# Substitutions in a nanobody against a Spiroplasma HIT family protein

The target, a HIT family protein from an unclassified Spiroplasma: MNNCIFCKIINREIPAYIIYEDDDVLAFLDIEPISKGHTLIIPKKHYQNLTETSDELIMKMGVINKKIALNILNKLKPQGLNYLINQEAIAGQVIFHYHQHIIPKYDAKNGLTINQNIINNDSYNLETIKKEICIK

The starting binder, a 120-residue nanobody: QVQLQESGGGLVQAGGSLRLSCAASGSIVRYYIMGWYRQAPGKEREFVAGINSEGRTIYADSVKGRFTISRDNDTVYLQMNSLKPEDTAVYYCAATLSELRFLGGSPPYWGQGTQVTVSS

Predicted structure:
């Protein structure tokens, strides 16, 4: 897309702090990070989200994610990492070029925090849900 | 560096309409996620509407169906219809390259705000 910022970064039309690149995948620092070392991993081909991205590329990005995570753990020494993939606007996706976040966590207070609104009710049955979404 | 300038606020009777504009400047601002937040007296700033560089939009539940965000290059608009007294607030334009900071309410760039007052 002409207006996709990640496509512009891939094409070098917008500069980025690139930390990994091969023919299919690019990883770079988020320049408005929520923690030191906040990293984005993207396919070079424009897919909107996880479920539209090819299986082969998903598997490759998984391995690359682990490689980057290990380097962050070794060099920046956070106490943990959050991995985040948002799909669709309601779940927090705002840039519709598939990407995964790696967000280092240095202490419990700072970085990514998770708030939950838990709806406890009898509107669903776990056995029914299992049957509906079970694979194979 | 991104600079944001809001305009179009004012006084309007309940049921009326206003259109806010936000002019953005910066070398790559057309690729930013942009949106509107508002802060009523005595309340915390809250998200109103957002639009990404490709025109995809998100709205707070309280304004869905009444407000429309749109974008023309470096300018973002908020069309506000069927206004209610509870829409009275200072409306702020915001911009970020970070979807997480946008959703978290902490964009790095903000305008100075424009007052919208809806009288009953």
């Amino acid at each position: 897309m002409n207006n996709c910022i990640f496509c512009k970064i891939i094409n070098r039309e917008i500069p980025a702090y690139i930390i990994y690149e091969d023919d299919d995948v690019l990883a770079f620092l988020d320049i408005e990070p929520i923690s030191k070392g906040h990293t984005l991993i993207i396919p070079k081909k424009h897919y909107q989200n996880l479920t539209e991205t090819s299986d082969e590329l998903i598997m490759k990005m998984g391995v690359i994610n682990k490689k980057i995570a290990l380097n962050i753990l070794n060099k920046l020494k956070p106490q943990g990492l959050n991995y985040l993939i948002n799909q669709e606007a309601i779940a927090g996706q705002v840039i519709f070029h598939y990407h995964q976040h790696i967000i280092p966590k240095y202490d419990a207070k700072n970085g990514l925090t998770i708030n939950q609104n838990i709806i406890n009710n009898d509107s669903y049955n776990l056995e029914t849900i299992k049957k509906e979404i079970c694979i194979k | 560096q991104v600079q944001l300038q809001e305009s179009g606020g004012g006084l309007v009777q309940a049921g009326g309409s206003l259109r806010l504009s936000c002019a953005a400047s910066g070398s790559i601002v057309r690729y930013y996620i942009m949106g509107w937040y508002r802060q009523a007296p005595g309340k915390e700033r809250e998200f109103v509407a957002g639009i990404n560089s490709e025109g995809r939009t998100i709205y707070a539940d309280s304004v869905k169906g009444r407000f429309t965000i749109s974008r023309d290059n470096d300018t973002v608009y908020l069309q506000m219809n069927s206004l209610k007294p509870e829409d009275t607030a200072v409306y702020y334009c915001a911009a970020t390259l970070s979807e997480l900071r946008f959703l978290g309410g902490s964009p790095p760039y903000w305008g100075q705000g424009t007052q919208v007052t809806v009288s009953s």

Numbering is sequential along each chain and follows no antibody scheme. Every outcome here is inferred from predicted structures, and nothing has been measured.

The site is mostly loops. The binder's CDR1 lies against target I5, K8 and I14, while CDR2 reaches target N3, E88, A89 and F96. CDR3 hydrogen-bonds to target E32 and extends toward target L84, H99 and H101. Each mutant is made from, and compared with, the best design so far, called the parent sequence.

## 1. R56I/E99L

With R56I/E99L introduced, predicted affinity falls sharply. In the parent sequence, R56 forms a salt bridge with target E88, and E99 hydrogen-bonds to target H99, H101 and the backbone of V94 and I95. Aliphatic side chains cannot make these bonds, but the mutant cannot be placed reliably on the target, so the cause remains uncertain.

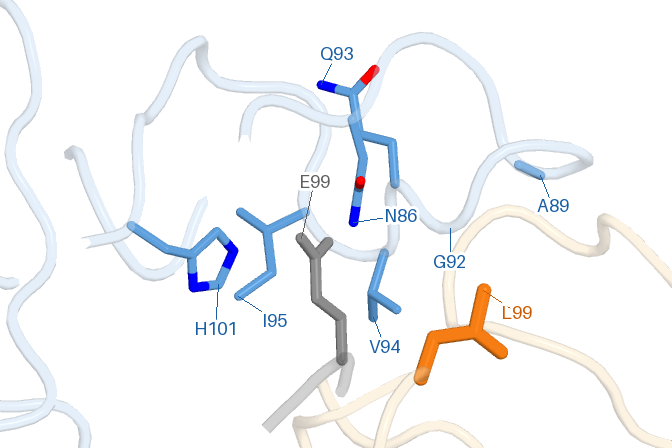
E99L, with the old side chain in gray, the new in orange, and target residues including V94, I95 and H101 in blue. Only one of the repeated predictions is pictured each time, with dashes for its possible hydrogen bonds; a bond that most other predictions lack is treated as absent in the text.

## 2. Y31D/P108I

Carrying Y31D/P108I, the modelled complex appears less stable. Binder D31 gains a salt bridge to target K8 but gives up the tyrosine's contact with target N3, while I108 meets target E32 as proline did. The charge pair may not repay the lost packing, although neither substitution is tested alone.

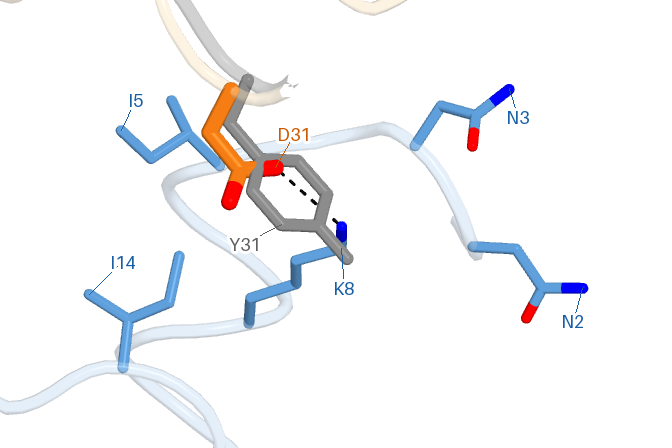
Y31D beside target N3, I5, K8 and I14.

## 3. N52W/L100I

Taken together, N52W/L100I is predicted to disfavor binding. Binder W52 spreads over target A89, V94 and F96, and its hydrogen bond moves from the backbone of V94 to that of Q93. Binder I100 leaves target H101 for nonpolar neighbors. Binder S53 and E54 both lose target N3, suggesting that the bulky indole displaces CDR2.

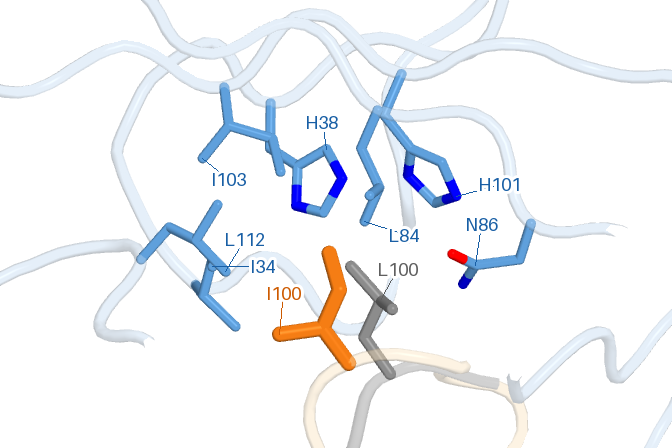
L100I among target I34, L84, H101, I103 and L112.

## 4. Y31F/Y109L

The expected effect of Y31F/Y109L is weaker binding. Binder F31 keeps the tyrosine's contacts with target N3, I5, K8 and I14. Binder Y109 only grazes target E32, and leucine there finds no lasting partner. These small changes do not explain the decline.

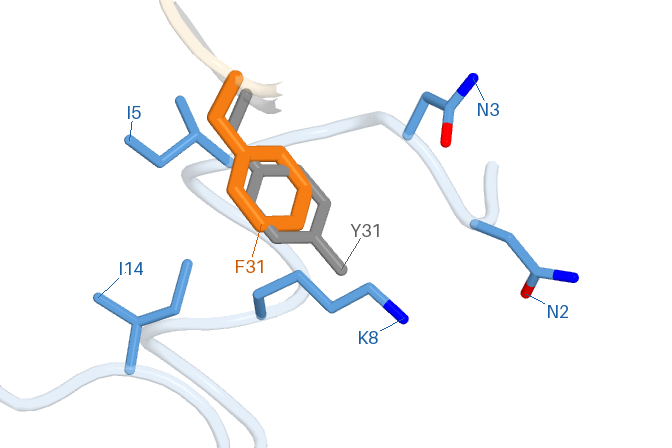
Y31F against target N3, I5, K8 and I14.

## 5. S53D

Predicted affinity for the S53D mutant goes down. The serine rests against target N3 and hydrogen-bonds with it. Aspartate bonds to the backbone of target I5 instead, and binder Y31 also loses touch with N3. A small, neutral side chain seems to fit this close approach better.

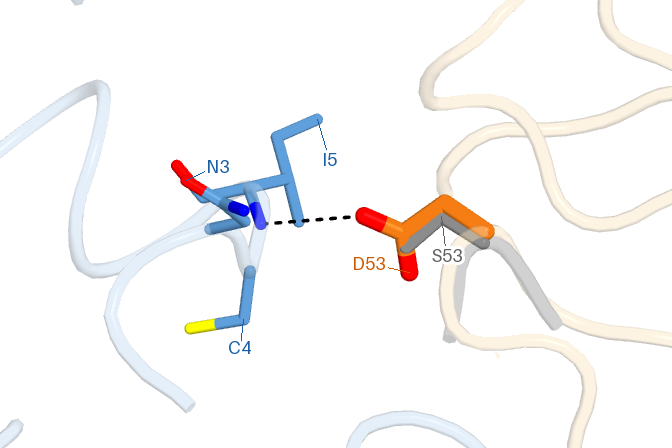
S53D near target N3, C4 and I5.

## 6. N52T/T96D/R101N

For N52T/T96D/R101N, the prediction is much weaker binding. Binder D96 puts a negative charge beside target E32, where threonine made a hydrogen bond, so repulsion is plausible. The other substitutions may contribute: binder T52 trades a bond to target V94 for contact with target F96, and N101 loses the arginine's contacts with target E32 and I34.

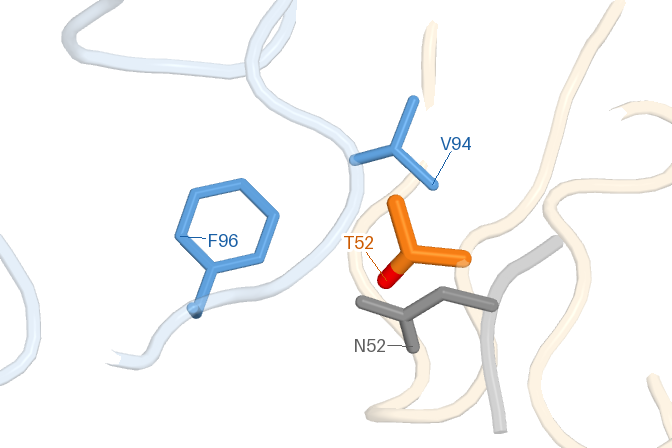
N52T beside target V94 and F96.

## 7. R30S/I58F/T96S

With R30S/I58F/T96S introduced, computed affinity rises, and all three enter the parent sequence. Binder S30 bonds through its backbone to target N3, where arginine had no stable partner. Binder F58 extends the isoleucine's contact with target A89 to V94 and F96, and S96 keeps the bond to target E32. Better nonpolar coverage may help, but no substitution can be credited individually.

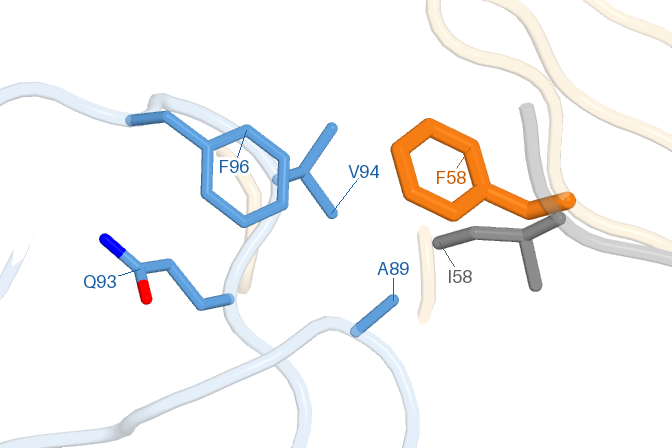
I58F with target A89, Q93, V94 and F96.

## 8. Y31W/R56E/P108Y

Carrying Y31W/R56E/P108Y, the modelled complex appears far less stable. Binder W31 and Y108 keep their predecessors' partners, while E56 loses the salt bridge to target E88. Binder I28 loses target I14, and the S30 and S53 backbones lose their bonds to target N3. Larger rings may shift the loops, and an acid may be unwelcome near E88.

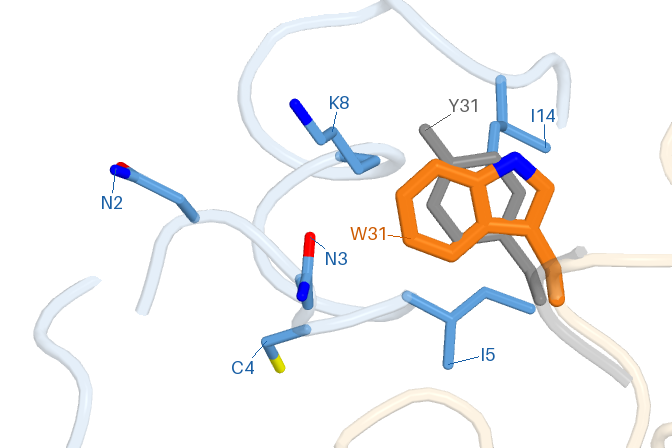
Y31W beside target N3, I5, K8 and I14.

## 9. L97N

Taken on its own, L97N is predicted to disfavor binding. Asparagine keeps the backbone bond to target E32 and the contact with target I31, and now leans on E32, but it loses target I5. Leucine probably suits these two isoleucines better than a polar amide does.

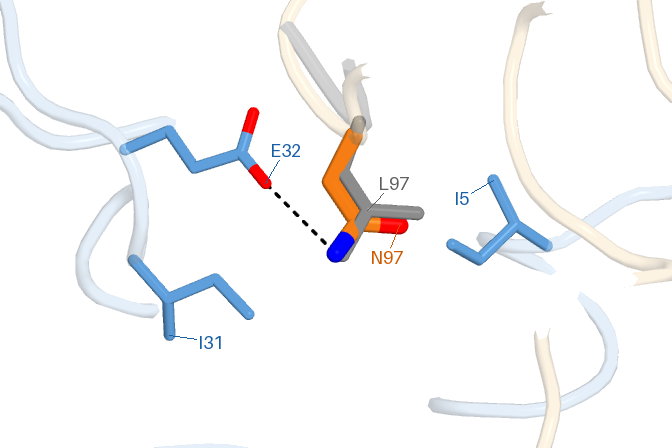
L97N among target I5, I31 and E32.

## 10. E54Q

The expected effect of E54Q is that binding weakens. Glutamate lies against target N3 and C4, whereas glutamine retains only N3, and binder S30 loses its backbone bond there. The side chains are similar in size, so the charge may matter, though no salt bridge accounts for it.

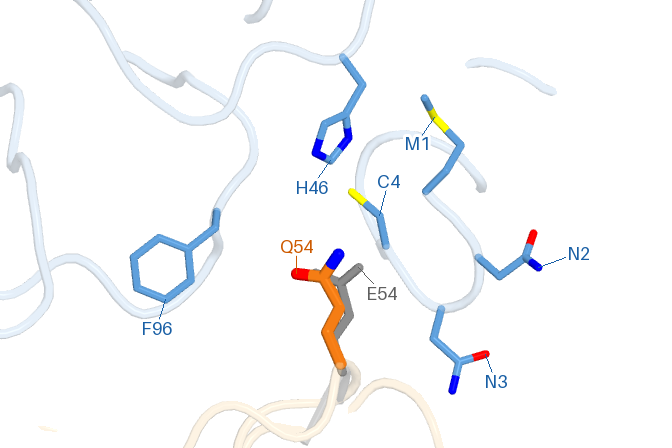
E54Q with target residues including N2, N3, C4 and F96.

## 11. R101W

Predicted affinity for the R101W mutant drops steeply. Arginine lies along target E32, but tryptophan makes no persistent contact. Binder S30, L100 and L103 also lose target N3, L84 and G92, respectively. This suggests that replacing a flexible, positive side chain with a rigid ring disturbs the wider interface.

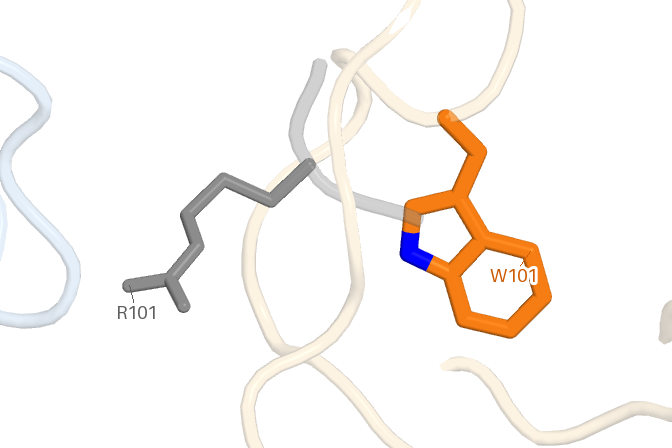
R101W, with the old binder overlaid on the new pose and no target residue near enough to draw.

## 12. Y31L/S98N

For Y31L/S98N, the prediction is stronger binding, and both substitutions are carried forward. Binder L31 covers the same target residues as tyrosine, although I28 loses target I14. Binder N98 keeps the serine's backbone bond to target E32 and adds hydrogen bonds to target D30 and the E32 backbone. These are a plausible source of the gain, but the leucine may contribute too.

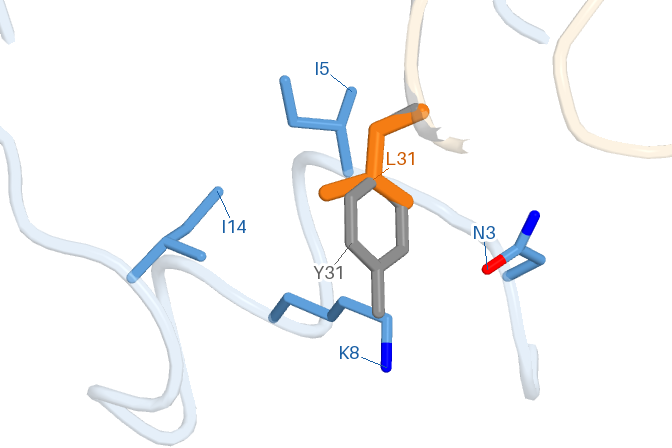
Y31L against target N3, I5, K8 and I14.

## 13. I33H/L100Y

With I33H/L100Y introduced, computed affinity falls markedly. Binder H33 still meets target V94 and I95. Binder Y100 retains target I34, L84 and H101, adds I103, and hydrogen-bonds to target N86. Extra contacts need not mean a better fit: both substitutions bring polar groups into largely nonpolar surroundings, and the tyrosine may crowd them.

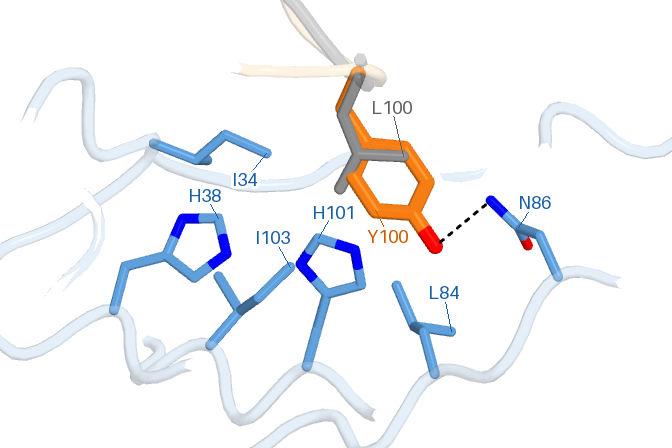
L100Y among target I34, L84, N86, H101 and I103.

## 14. S96T

Carrying S96T, the modelled complex appears about as stable as before, so the parent sequence keeps serine. Either hydroxyl bonds to target E32. This reversion suggests that the gain in mutant 7 owes more to R30S, I58F or both than to T96S.

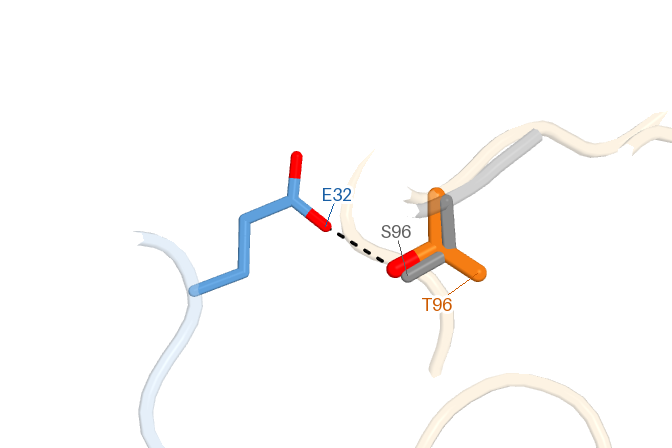
S96T beside target E32.

## 15. R56I/F58R/R101G

Taken together, R56I/F58R/R101G is predicted to disfavor binding strongly. It removes the binder's salt bridge to target E88, the ring lying on target A89, V94 and F96, and the arginine beside target E32. No dependable arrangement of the complex emerges, so the new contacts are unknown and the effects cannot be separated.

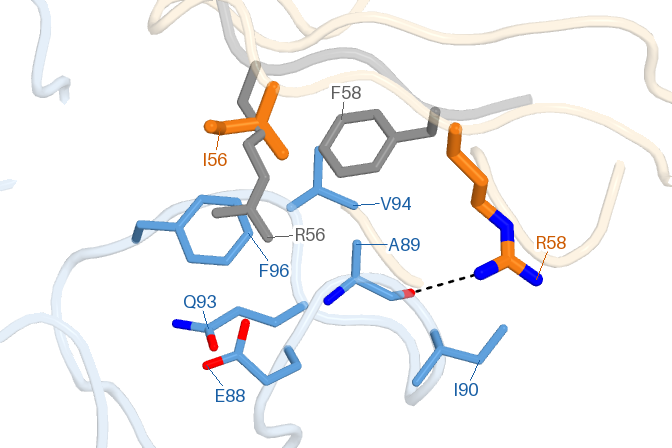
F58R and R56I near target E88, A89, V94 and F96.

## 16. L31Y/Y32I/Y109N

The expected effect of L31Y/Y32I/Y109N is weaker binding. The restored binder Y31 has the same partners as leucine. Binder I32 loses a marginal contact with target E32, while N109 keeps one. Binder L97 also slips off target I5, which may matter, but the contacts do not identify the substitution responsible.

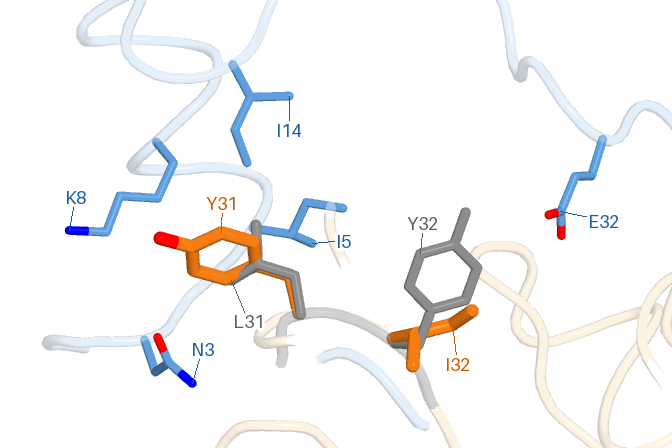
L31Y and Y32I with target N3, I5, K8, I14 and E32.

## 17. E99D

Predicted affinity for the E99D mutant stays about the same, and the parent sequence keeps glutamate. The shorter acid still hydrogen-bonds to target H99 and the backbone of V94 and I95, but no longer to target H101. That bond therefore seems dispensable when a carboxylate maintains the others.

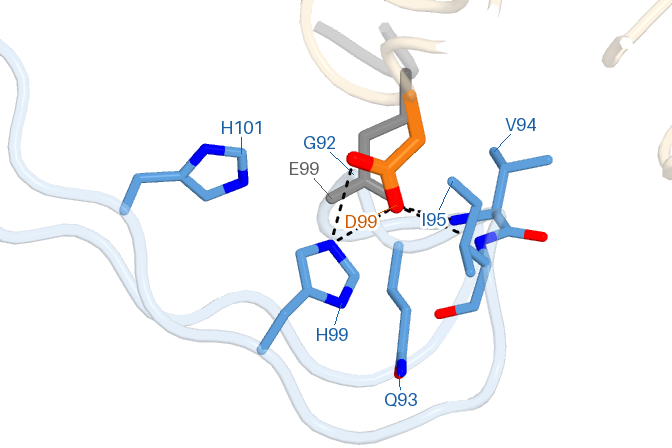
E99D among target V94, I95, H99 and H101.

## 18. R56F

For R56F, the prediction is stronger binding, and the substitution is kept. Phenylalanine gives up the salt bridge to target E88, retains target F96 and adds target A89. Binder E99 meanwhile loses its packing against target V94 and its bond to target H101. Covering this nonpolar patch appears to be worth more than the charge pair, perhaps because charged groups must shed water to meet.

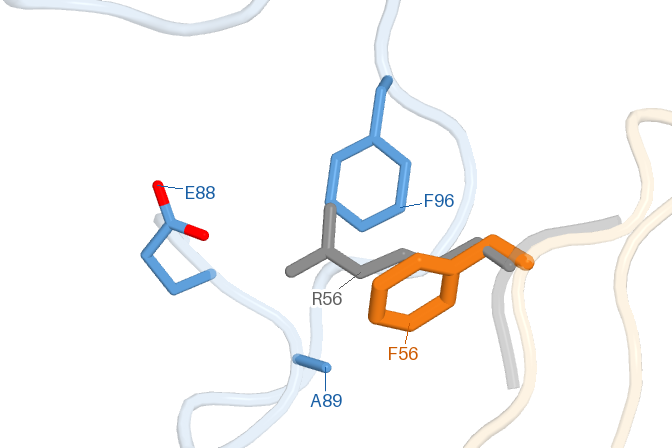
R56F beside target E88, A89 and F96.

## What the target wants from a binder

The best design is mutant 18, which carries R30S/Y31L/R56F/I58F/T96S/S98N. Its interface is confidently modelled, and it is predicted to bind far better than the starting nanobody.

Its sequence: QVQLQESGGGLVQAGGSLRLSCAASGSIVSLYIMGWYRQAPGKEREFVAGINSEGFTFYADSVKGRFTISRDNDTVYLQMNSLKPEDTAVYYCAASLNELRFLGGSPPYWGQGTQVTVSS

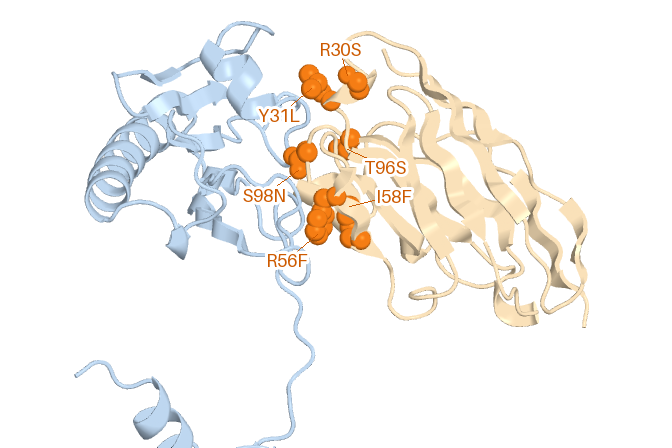
The whole final complex, with the target in pale blue, the binder in pale orange, and side chains that differ from the start as orange spheres.

In CDR3, the predictions favor polar partners for target D30 and E32: a small hydroxyl at binder position 96, arginine at 101 and probably asparagine at 98. They favor leucine at 97 and probably at 100 for the nonpolar surfaces. Either acid serves at 99, facing target H99 and the backbone of V94 and I95.

In CDR2, they favor phenylalanine at 56, and probably at 58, over target A89, V94 and F96, with S53 and E54 kept beside target N3 and N52 bonding to target V94. In CDR1, the best design places aliphatic L31 against target I5 and I14, and I33 against target V94 and I95, though neither position is varied alone.

Single substitutions argue against aspartate at binder position 53, glutamine at 54, asparagine at 97 and tryptophan at 101. Combined mutants caution, less decisively, against an acid at 96, losing the acid at 99, and polar rings at 33 and 100. Overall, the predictions favor preserving the hydrogen bonds around target N3 and E32 while covering nonpolar patches with side chains that fit.